Designing a minibinder for a small CPxCG-related zinc finger protein

The target is the small CPxCG-related zinc finger protein from bacterium BMS3Bbin02.

Target sequence: MRCPYCDESGPRPEMHGHLTDDHPDKVVTETSWGRRFMELQCPECDESHRTEVKPRNTDPTFLEEHYRAIRLVAFDMFLYHWQDHHDQETKNE

Starting binder: SIIERLKRVARKYGLERTVDKIISRFKELVKRRPKYKKGFDDFFENIINVIKNFSPWYKHLHQ

Predicted structure:
């Protein structure tokens, strides 16, 4: 499995950790109408998904753990899409 | 409990390993900093919501 953002490659569990820790900026934080969203866009197609972030605890350490957990979920879900549609273009489904 | 509910959602969407990491990490955080115990249920309810928002990437191919 290849990284969509750099030249790193490896099995899915290692790629998941790599994306989460080394590409945090790909889960883009947006503010709209005073509401905070985190969005992940596939770099190879039009697919994107986002979630609203409404943390009740504003402690910086708590928020960082919350955002990392969001990245873990978003990239894990993204890798199902990536594996099946883009990384497998040279392989059978 | 919220943890059992989160684990059921994770099994439905193929996220069991990821959710186990999140649970373990947050429990360790609370152990070091008990002040975070107050936000325990809210944290995991938010994670359930995140799973739902990104679940279309799983649903198309693995249902």
């Amino acid at each position: 499995m290849r990284c969509p953002y750099c030249d790193e490659s490896g099995p899915r569990p290692e790629m998941h950790g790599h994306l989460t820790d080394d590409h945090p900026d790909k889960v883009v934080t947006e503010t709209s109408w005073g509401r905070r969203f985190m969005e992940l866009q596939c770099p190879e197609c039009d697919e994107s998904h986002r979630t609203e972030v409404k943390p009740r605890n504003t402690d910086p350490t708590f928020l960082e753990e919350h955002y990392r957990a969001i990245r873990l979920v978003a990239f894990d879900m993204f890798l199902y899409h990536w594996q099946d549609h883009h990384d497998q273009e040279t392989k059978n489904e | 409990s919220i943890i059992e509910r989160l684990k059921r959602v994770a099994r439905k969407y193929g996220l069991e390993r990821t959710v186990d990491k999140i649970i373990s990490r947050f429990k360790e955080l609370v152990k070091r900093r008990p002040k975070y115990k107050k936000g325990f249920d809210d944290f995991f309810e938010n994670i359930i919501n995140v799973i739902k928002n990104f679940s279309p990437w799983y649903k198309h191919l693995h249902q």

Every structure and binding effect described here is computed, and none is measured.

Problem 1. How does F26M + L61A, in the binder's second and third helices, compare with the starting design, our first reference?

Solution. Predicted affinity rises, and this becomes the reference. Met26 keeps the contact with target Phe62, while the smaller Ala61 touches target Tyr80 as well as Asp84. Binder Asp42 gains a hydrogen bond to the backbone of target Arg56. Smaller side chains may let the helices settle better, but neither change can be credited alone.

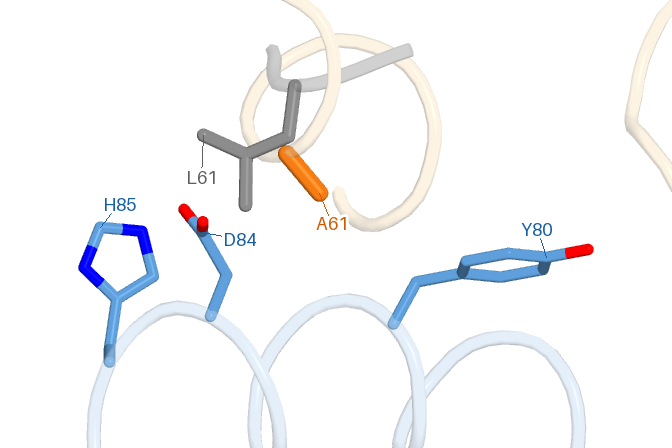
L61A beside target Tyr80, Asp84 and His85, with the old side chain gray, the new one orange and target residues blue. These views use one predicted model apiece and draw its polar contacts as dashes; a bond that most other predictions lack is treated as absent in the text.

Problem 2. What does R25F + K35R + F43H + V50F do?

Solution. It is inferior by the score and is dropped. Phe25 cannot form arginine's salt bridge to target Glu65, while Arg35 preserves the one to target Asp59. In the third helix, His43 hydrogen-bonds to target His66 but leaves Phe62 and Ala69, and the bulky Phe50 additionally reaches target Ala74. Lost nonpolar contact at binder position 43 may outweigh these gains.

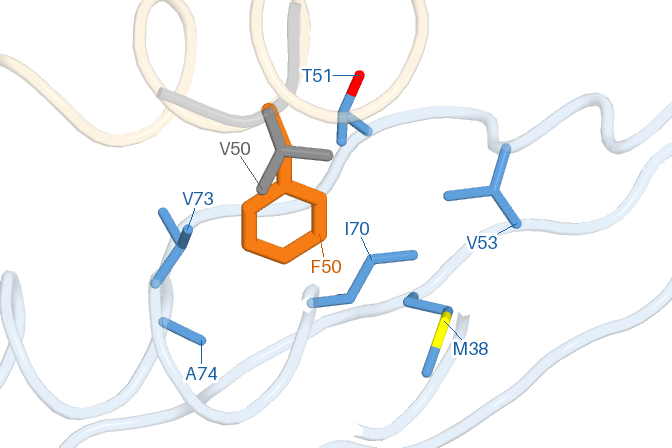
V50F among target Thr51, Ile70, Val73 and Ala74.

Problem 3. How does the binder respond to R25A + N53T?

Solution. Predicted affinity holds level, so the reference stays. Ala25 gives up the salt bridge to target Glu65, and Thr53 touches target Thr51 without asparagine's hydrogen bond. Both bonds look dispensable, although new hydrogen bonds from binder Asn46 and Trp57 may compensate.

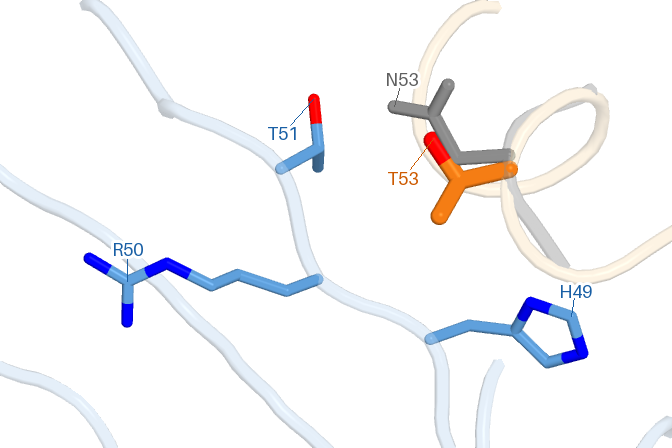
N53T near target His49, Arg50 and Thr51.

Problem 4. What follows from G14T + L15V + N53L + W57F?

Solution. Predicted affinity falls sharply, and the changes are discarded. Thr14, in the loop after the first helix, keeps the backbone hydrogen bond to target Tyr80, and Val15 keeps leucine's partners. Leu53 cannot hydrogen-bond to target Thr51. Phe57 loses target Ser48 and may underfill the site that tryptophan occupies among target Leu40, His49, Met77, Phe78 and His81. Replacing the flexible glycine could also strain the loop.

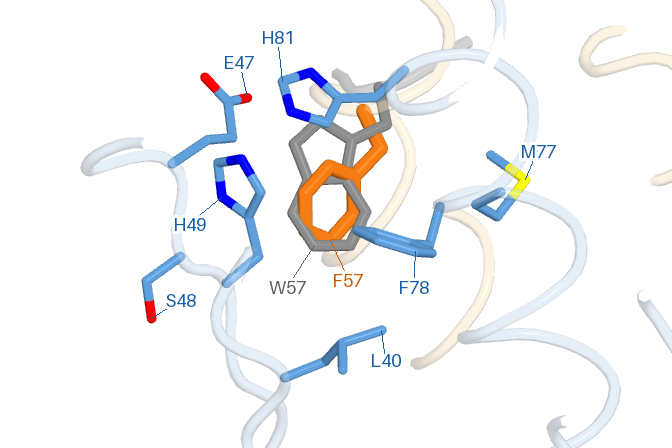
W57F among target Leu40, Glu47, Ser48, His49, Met77, Phe78 and His81.

Problem 5. Where does L15F + Y36R leave the design?

Solution. It is far inferior by the score, and the reference stands. In the second helix, Phe15 spreads onto target Val73 and Tyr80, but neighboring Gly14 loses its hydrogen bond to that tyrosine, which suggests crowding. Arg36 forms a salt bridge with target Asp59 and a backbone hydrogen bond to Asn57, yet abandons tyrosine's contacts with target Thr61 and Phe62. Charge pairing may be a poor substitute for a ring here.

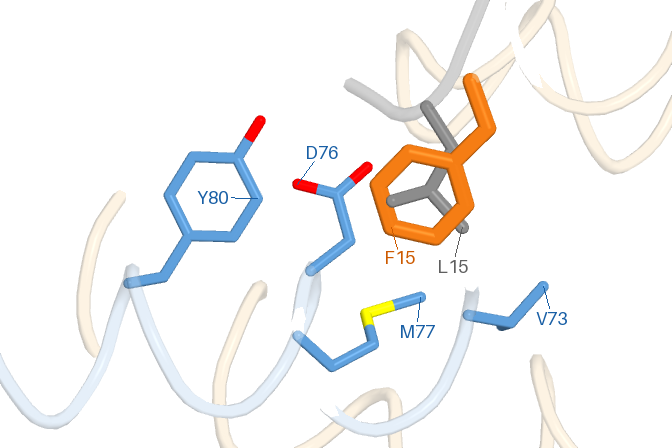
L15F against target Val73, Asp76, Met77 and Tyr80.

Problem 6. What is the effect of Y13F + L15V + G39N + V50T?

Solution. Predicted affinity rises, and all four changes enter the reference. Phe13 still meets target Met77, and Val15 still meets target Asp76 and Met77. In the third helix, where glycine only grazed target Phe62, Asn39 rests against it and hydrogen-bonds to target Asn57. Thr50, similar to valine in shape, loses target Ile70 but gains a hydrogen bond to Thr51. Binder Asn46 also bonds to target His66 and the Glu52 backbone. This polar network plausibly explains the gain, though no change is tested alone.

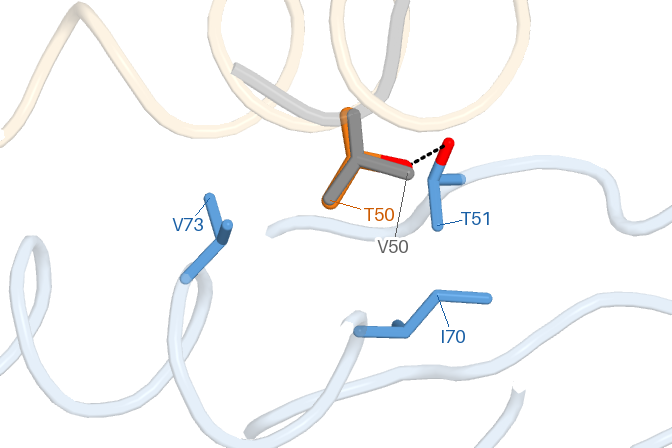
V50T beside target Thr51, Ile70 and Val73.

Problem 7. What happens with F13W + M26F?

Solution. The design is level by the score and is not adopted. Trp13, in the first helix, touches target Met77 just as phenylalanine does, and Phe26 takes over methionine's contact with target Phe62. The larger side chains find no new partners, so both positions seem to accept different hydrophobic shapes.

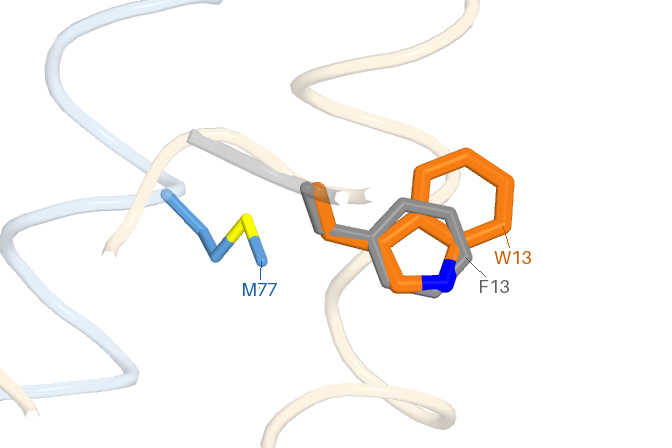
F13W next to target Met77.

Problem 8. Does S55A + K59L, in the third helix, move the prediction?

Solution. Predicted affinity is essentially unchanged, as is the reference. Serine and alanine at binder position 55 only brush target Met77, and neither lysine nor leucine at 59 makes lasting contact. Both positions appear to contribute little to the interface.

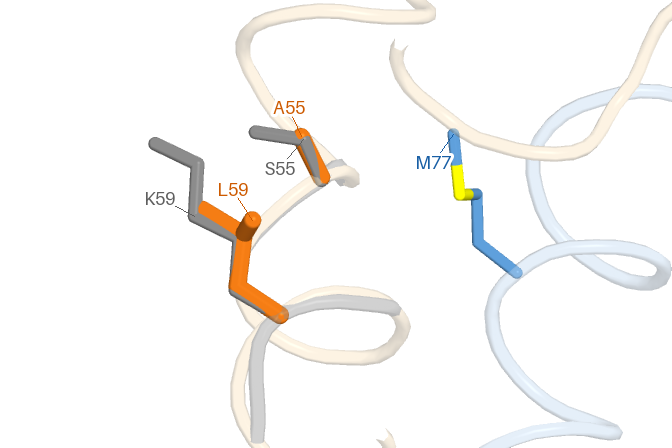
S55A and K59L, shown with target Met77.

Problem 9. How does T18A + F43L + I51K + F54Y fare?

Solution. Predicted affinity falls steeply, and the set is rejected. Ala18 loses target His16 and bonds to target Asp76 through its backbone, while Leu43 loses target Phe62. Lys51 leaves target Val73 and Met77, a nonpolar surface ill suited to a charge. Tyr54 retains none of phenylalanine's contacts with target Leu40, His49, Arg50, Thr51, Ala74 and Met77. The added charge and hydroxyl may together dislodge this stretch of the third helix.

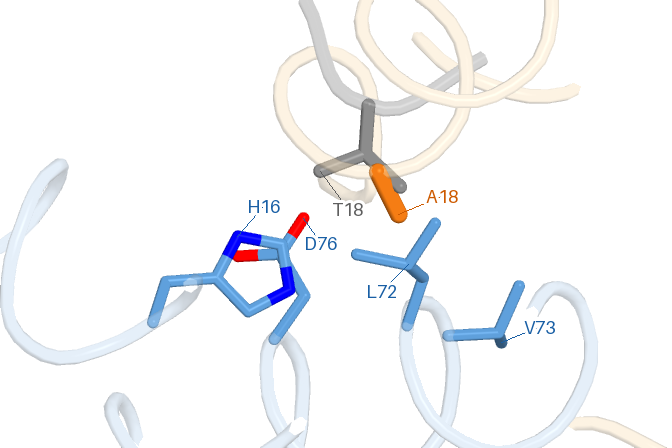
T18A near target His16, Leu72, Val73 and Asp76.

Problem 10. What comes of F54L + A61S?

Solution. The pair is inferior by the score and is set aside. Ser61 keeps alanine's contacts with target Tyr80 and Asp84, but Leu54 no longer reaches target Leu40 or Met77. The hydrogen bonds that binder Asn46 and Thr50 gained in step 6 also disappear. Leucine probably fills the site between the target's strands and helix less well than the ring does.

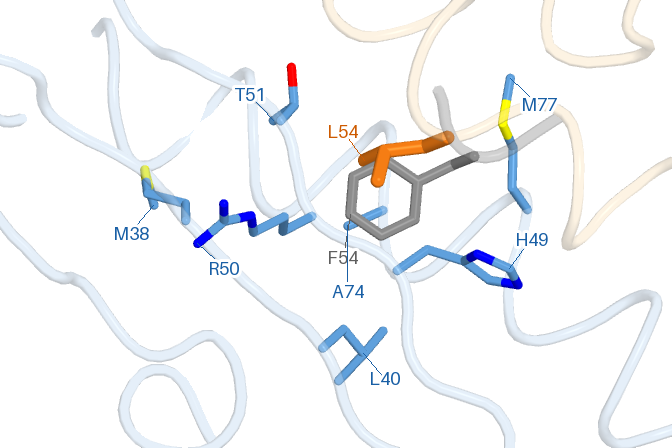
F54L with target Leu40, His49, Arg50, Thr51, Ala74 and Met77.

Problem 11. How does R25I + Y36H + S55N + Y58M compare with the reference?

Solution. It is far inferior by the score and goes no further. Ile25 loses the salt bridge to target Glu65, a loss tolerated in step 3. His36 hydrogen-bonds to target Asn57 instead of Asp59, Asn55 remains peripheral, and Met58 adds target Met77 to its contact with Tyr80. Near the binder's C-terminus, Phe54, Ala61 and His62 each lose contact area, but these modest shifts do not readily explain so large a drop.

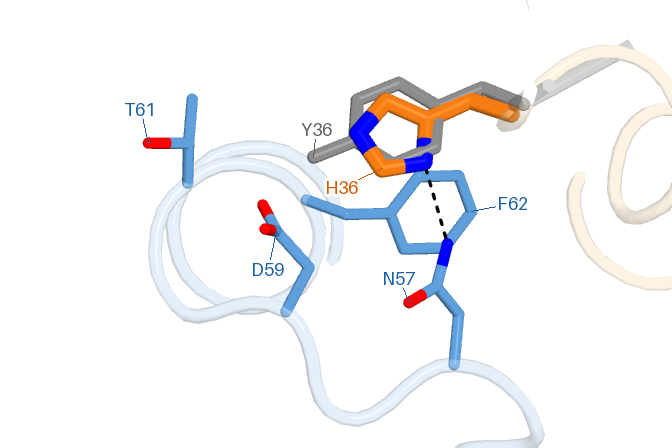
Y36H beside target Asn57, Asp59, Thr61 and Phe62.

Problem 12. What does R33H + F54V bring?

Solution. Predicted affinity falls, so the reference is kept. In the loop before the third helix, His33 loses arginine's salt bridge to target Asp59. The short Val54 reaches only target Met77, and binder Asn46 and Thr50 again lose hydrogen bonds. An underfilled site at binder position 54 fits this result, though the missing salt bridge may contribute.

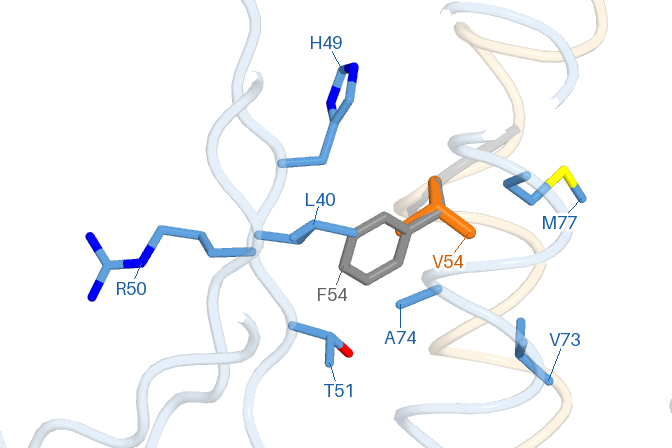
F54V with target Leu40, His49, Thr51, Ala74 and Met77.

Problem 13. And what about R33Q + F54L?

Solution. This design is inferior by the score and is not kept. Neutral Gln33 cannot pair its charge with target Asp59 as arginine does, having none, and only skims target Thr61. Leu54 falls short of target Leu40 and Met77, as in step 10. The same result with different partner changes strengthens the case for Phe54.

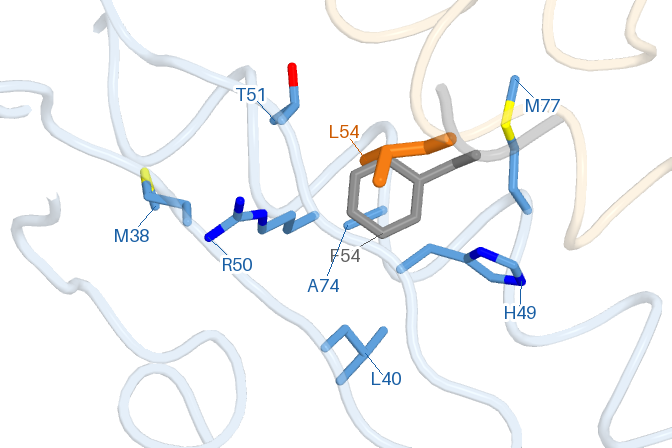
F54L near target Met38, Leu40, His49, Ala74 and Met77.

Problem 14. What results from I22R + R33A?

Solution. Predicted affinity falls, and neither change is retained. In the second helix, Arg22 keeps isoleucine's contacts with target Ala69 and Leu72 and gains a salt bridge to Glu65, but it also lies near the positive target Arg68. Ala33 loses touch with the target. Repulsion, the lost salt bridge to target Asp59, or both could be responsible.

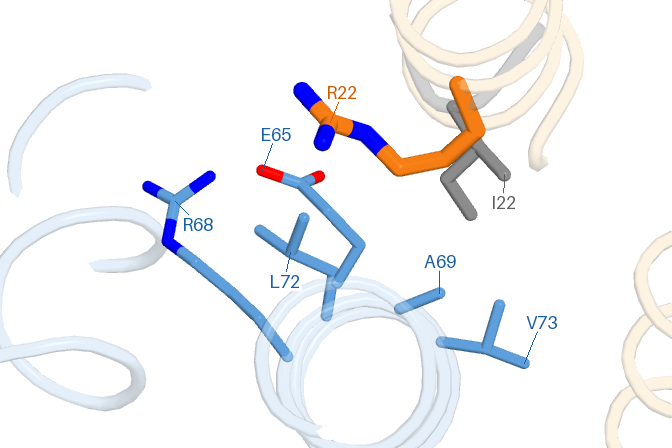
I22R among target Glu65, Arg68, Ala69, Leu72 and Val73.

Problem 15. How does Y36F + A61L perform?

Solution. It ties by the score, leaving the reference in place. Phe36 lacks the hydroxyl that bonds to target Asp59 but still lies against target Asn57, Asp59 and Phe62, suggesting that the ring matters more than the bond. Leu61 touches target Asp84 and loses Tyr80. Steps 7 and 15 each reverse one change from step 1 without clear cost, so the source of that gain remains uncertain.

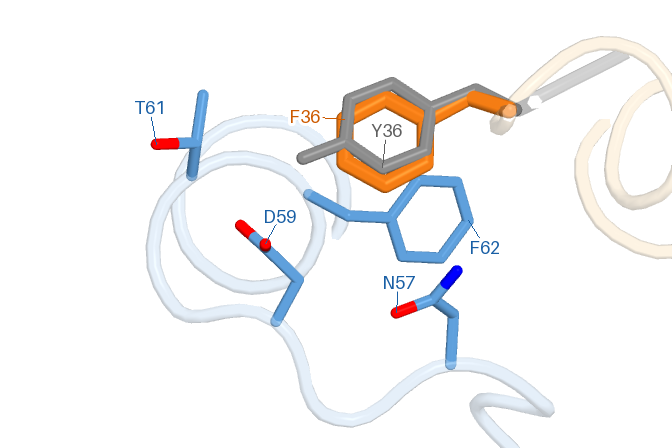
Y36F beside target Asn57, Asp59, Thr61 and Phe62.

Problem 16. What is the outcome of R17F + L29I + S55W + P56T?

Solution. Predicted affinity falls a long way, and the set is dropped. Phe17 makes no stable contact where arginine grazed target Pro13, Ile29 stays against target Glu65, and Trp55 scarcely meets the target. Thr56 replaces proline's packing against target His49 with a hydrogen bond. Binder Asn46, Thr50 and Ile51 all lose interactions, so removing proline or adding bulk beside it may shift the third helix. The contacts do not settle the cause.

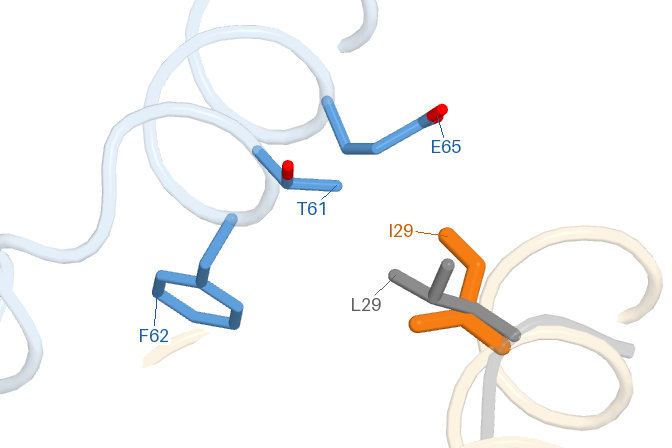
L29I near target Thr61, Phe62 and Glu65.

Problem 17. What does R25N + R33K + N46L + Y58K do to the prediction?

Solution. The design is inferior by the score, and the reference stays. Asn25 and Lys33 lose the salt bridges to target Glu65 and Asp59, even though lysine is positive. Lys58 still touches target Tyr80. Leu46 contacts target His66 but cannot make asparagine's hydrogen bonds, and binder Thr50 lets go of target Thr51. A weakened polar network may account for part of the loss.

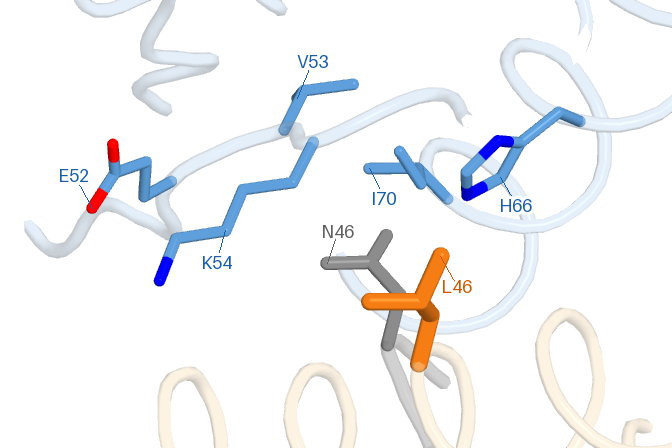
N46L among target Glu52, Val53, Lys54, His66 and Ile70.

The best design is the reference from step 6, which carries Y13F + L15V + F26M + G39N + V50T + L61A. It is superior to the start by the score, and its interface is predicted with confidence.

Final binder: SIIERLKRVARKFGVERTVDKIISRMKELVKRRPKYKKNFDDFFENIINTIKNFSPWYKHAHQ

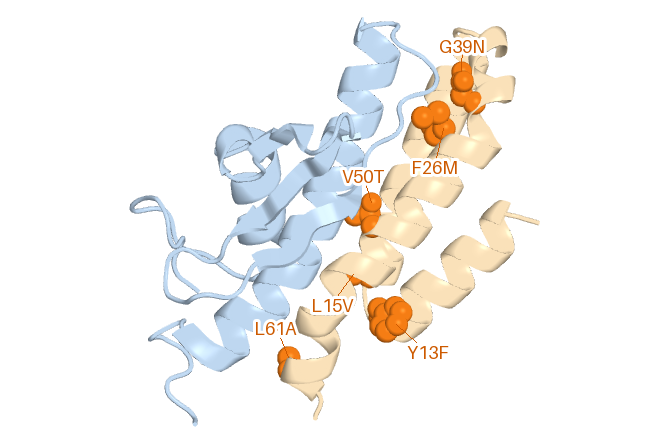
The final complex, with the target pale blue, the binder pale orange and side chains that differ from the start as orange spheres.

The predictions favor a hydrophobic center on the binder's third helix. Phe54 and Trp57 lie between the target's strands and the helix bearing Met77, with Ile51 and Phe43 covering neighboring surface. Phe54 has the best support, since every design replacing it is inferior by the score. On the second helix, the favored residues are a compact Val15, Thr18 bonding to target Asp76, and a nonpolar Ile22 against target Ala69 and Leu72.

Around this center, the predictions favor small polar side chains at binder positions 39, 46 and 50, bonding to target Asn57, His66, the Glu52 backbone and Thr51. They also favor tyrosine or phenylalanine at binder position 36, over target Phe62, and arginine at 33, facing target Asp59. Binder positions 13, 26 and 61 tolerate the hydrophobic alternatives tried, and 59 seems free to vary.

Because changes always come in groups, the warnings are inferences. The predictions disfavor shrinking binder Phe54 or Trp57, placing a charge at binder position 22 or 51, crowding 15 or 50 with a ring, and replacing Gly14 or Pro56.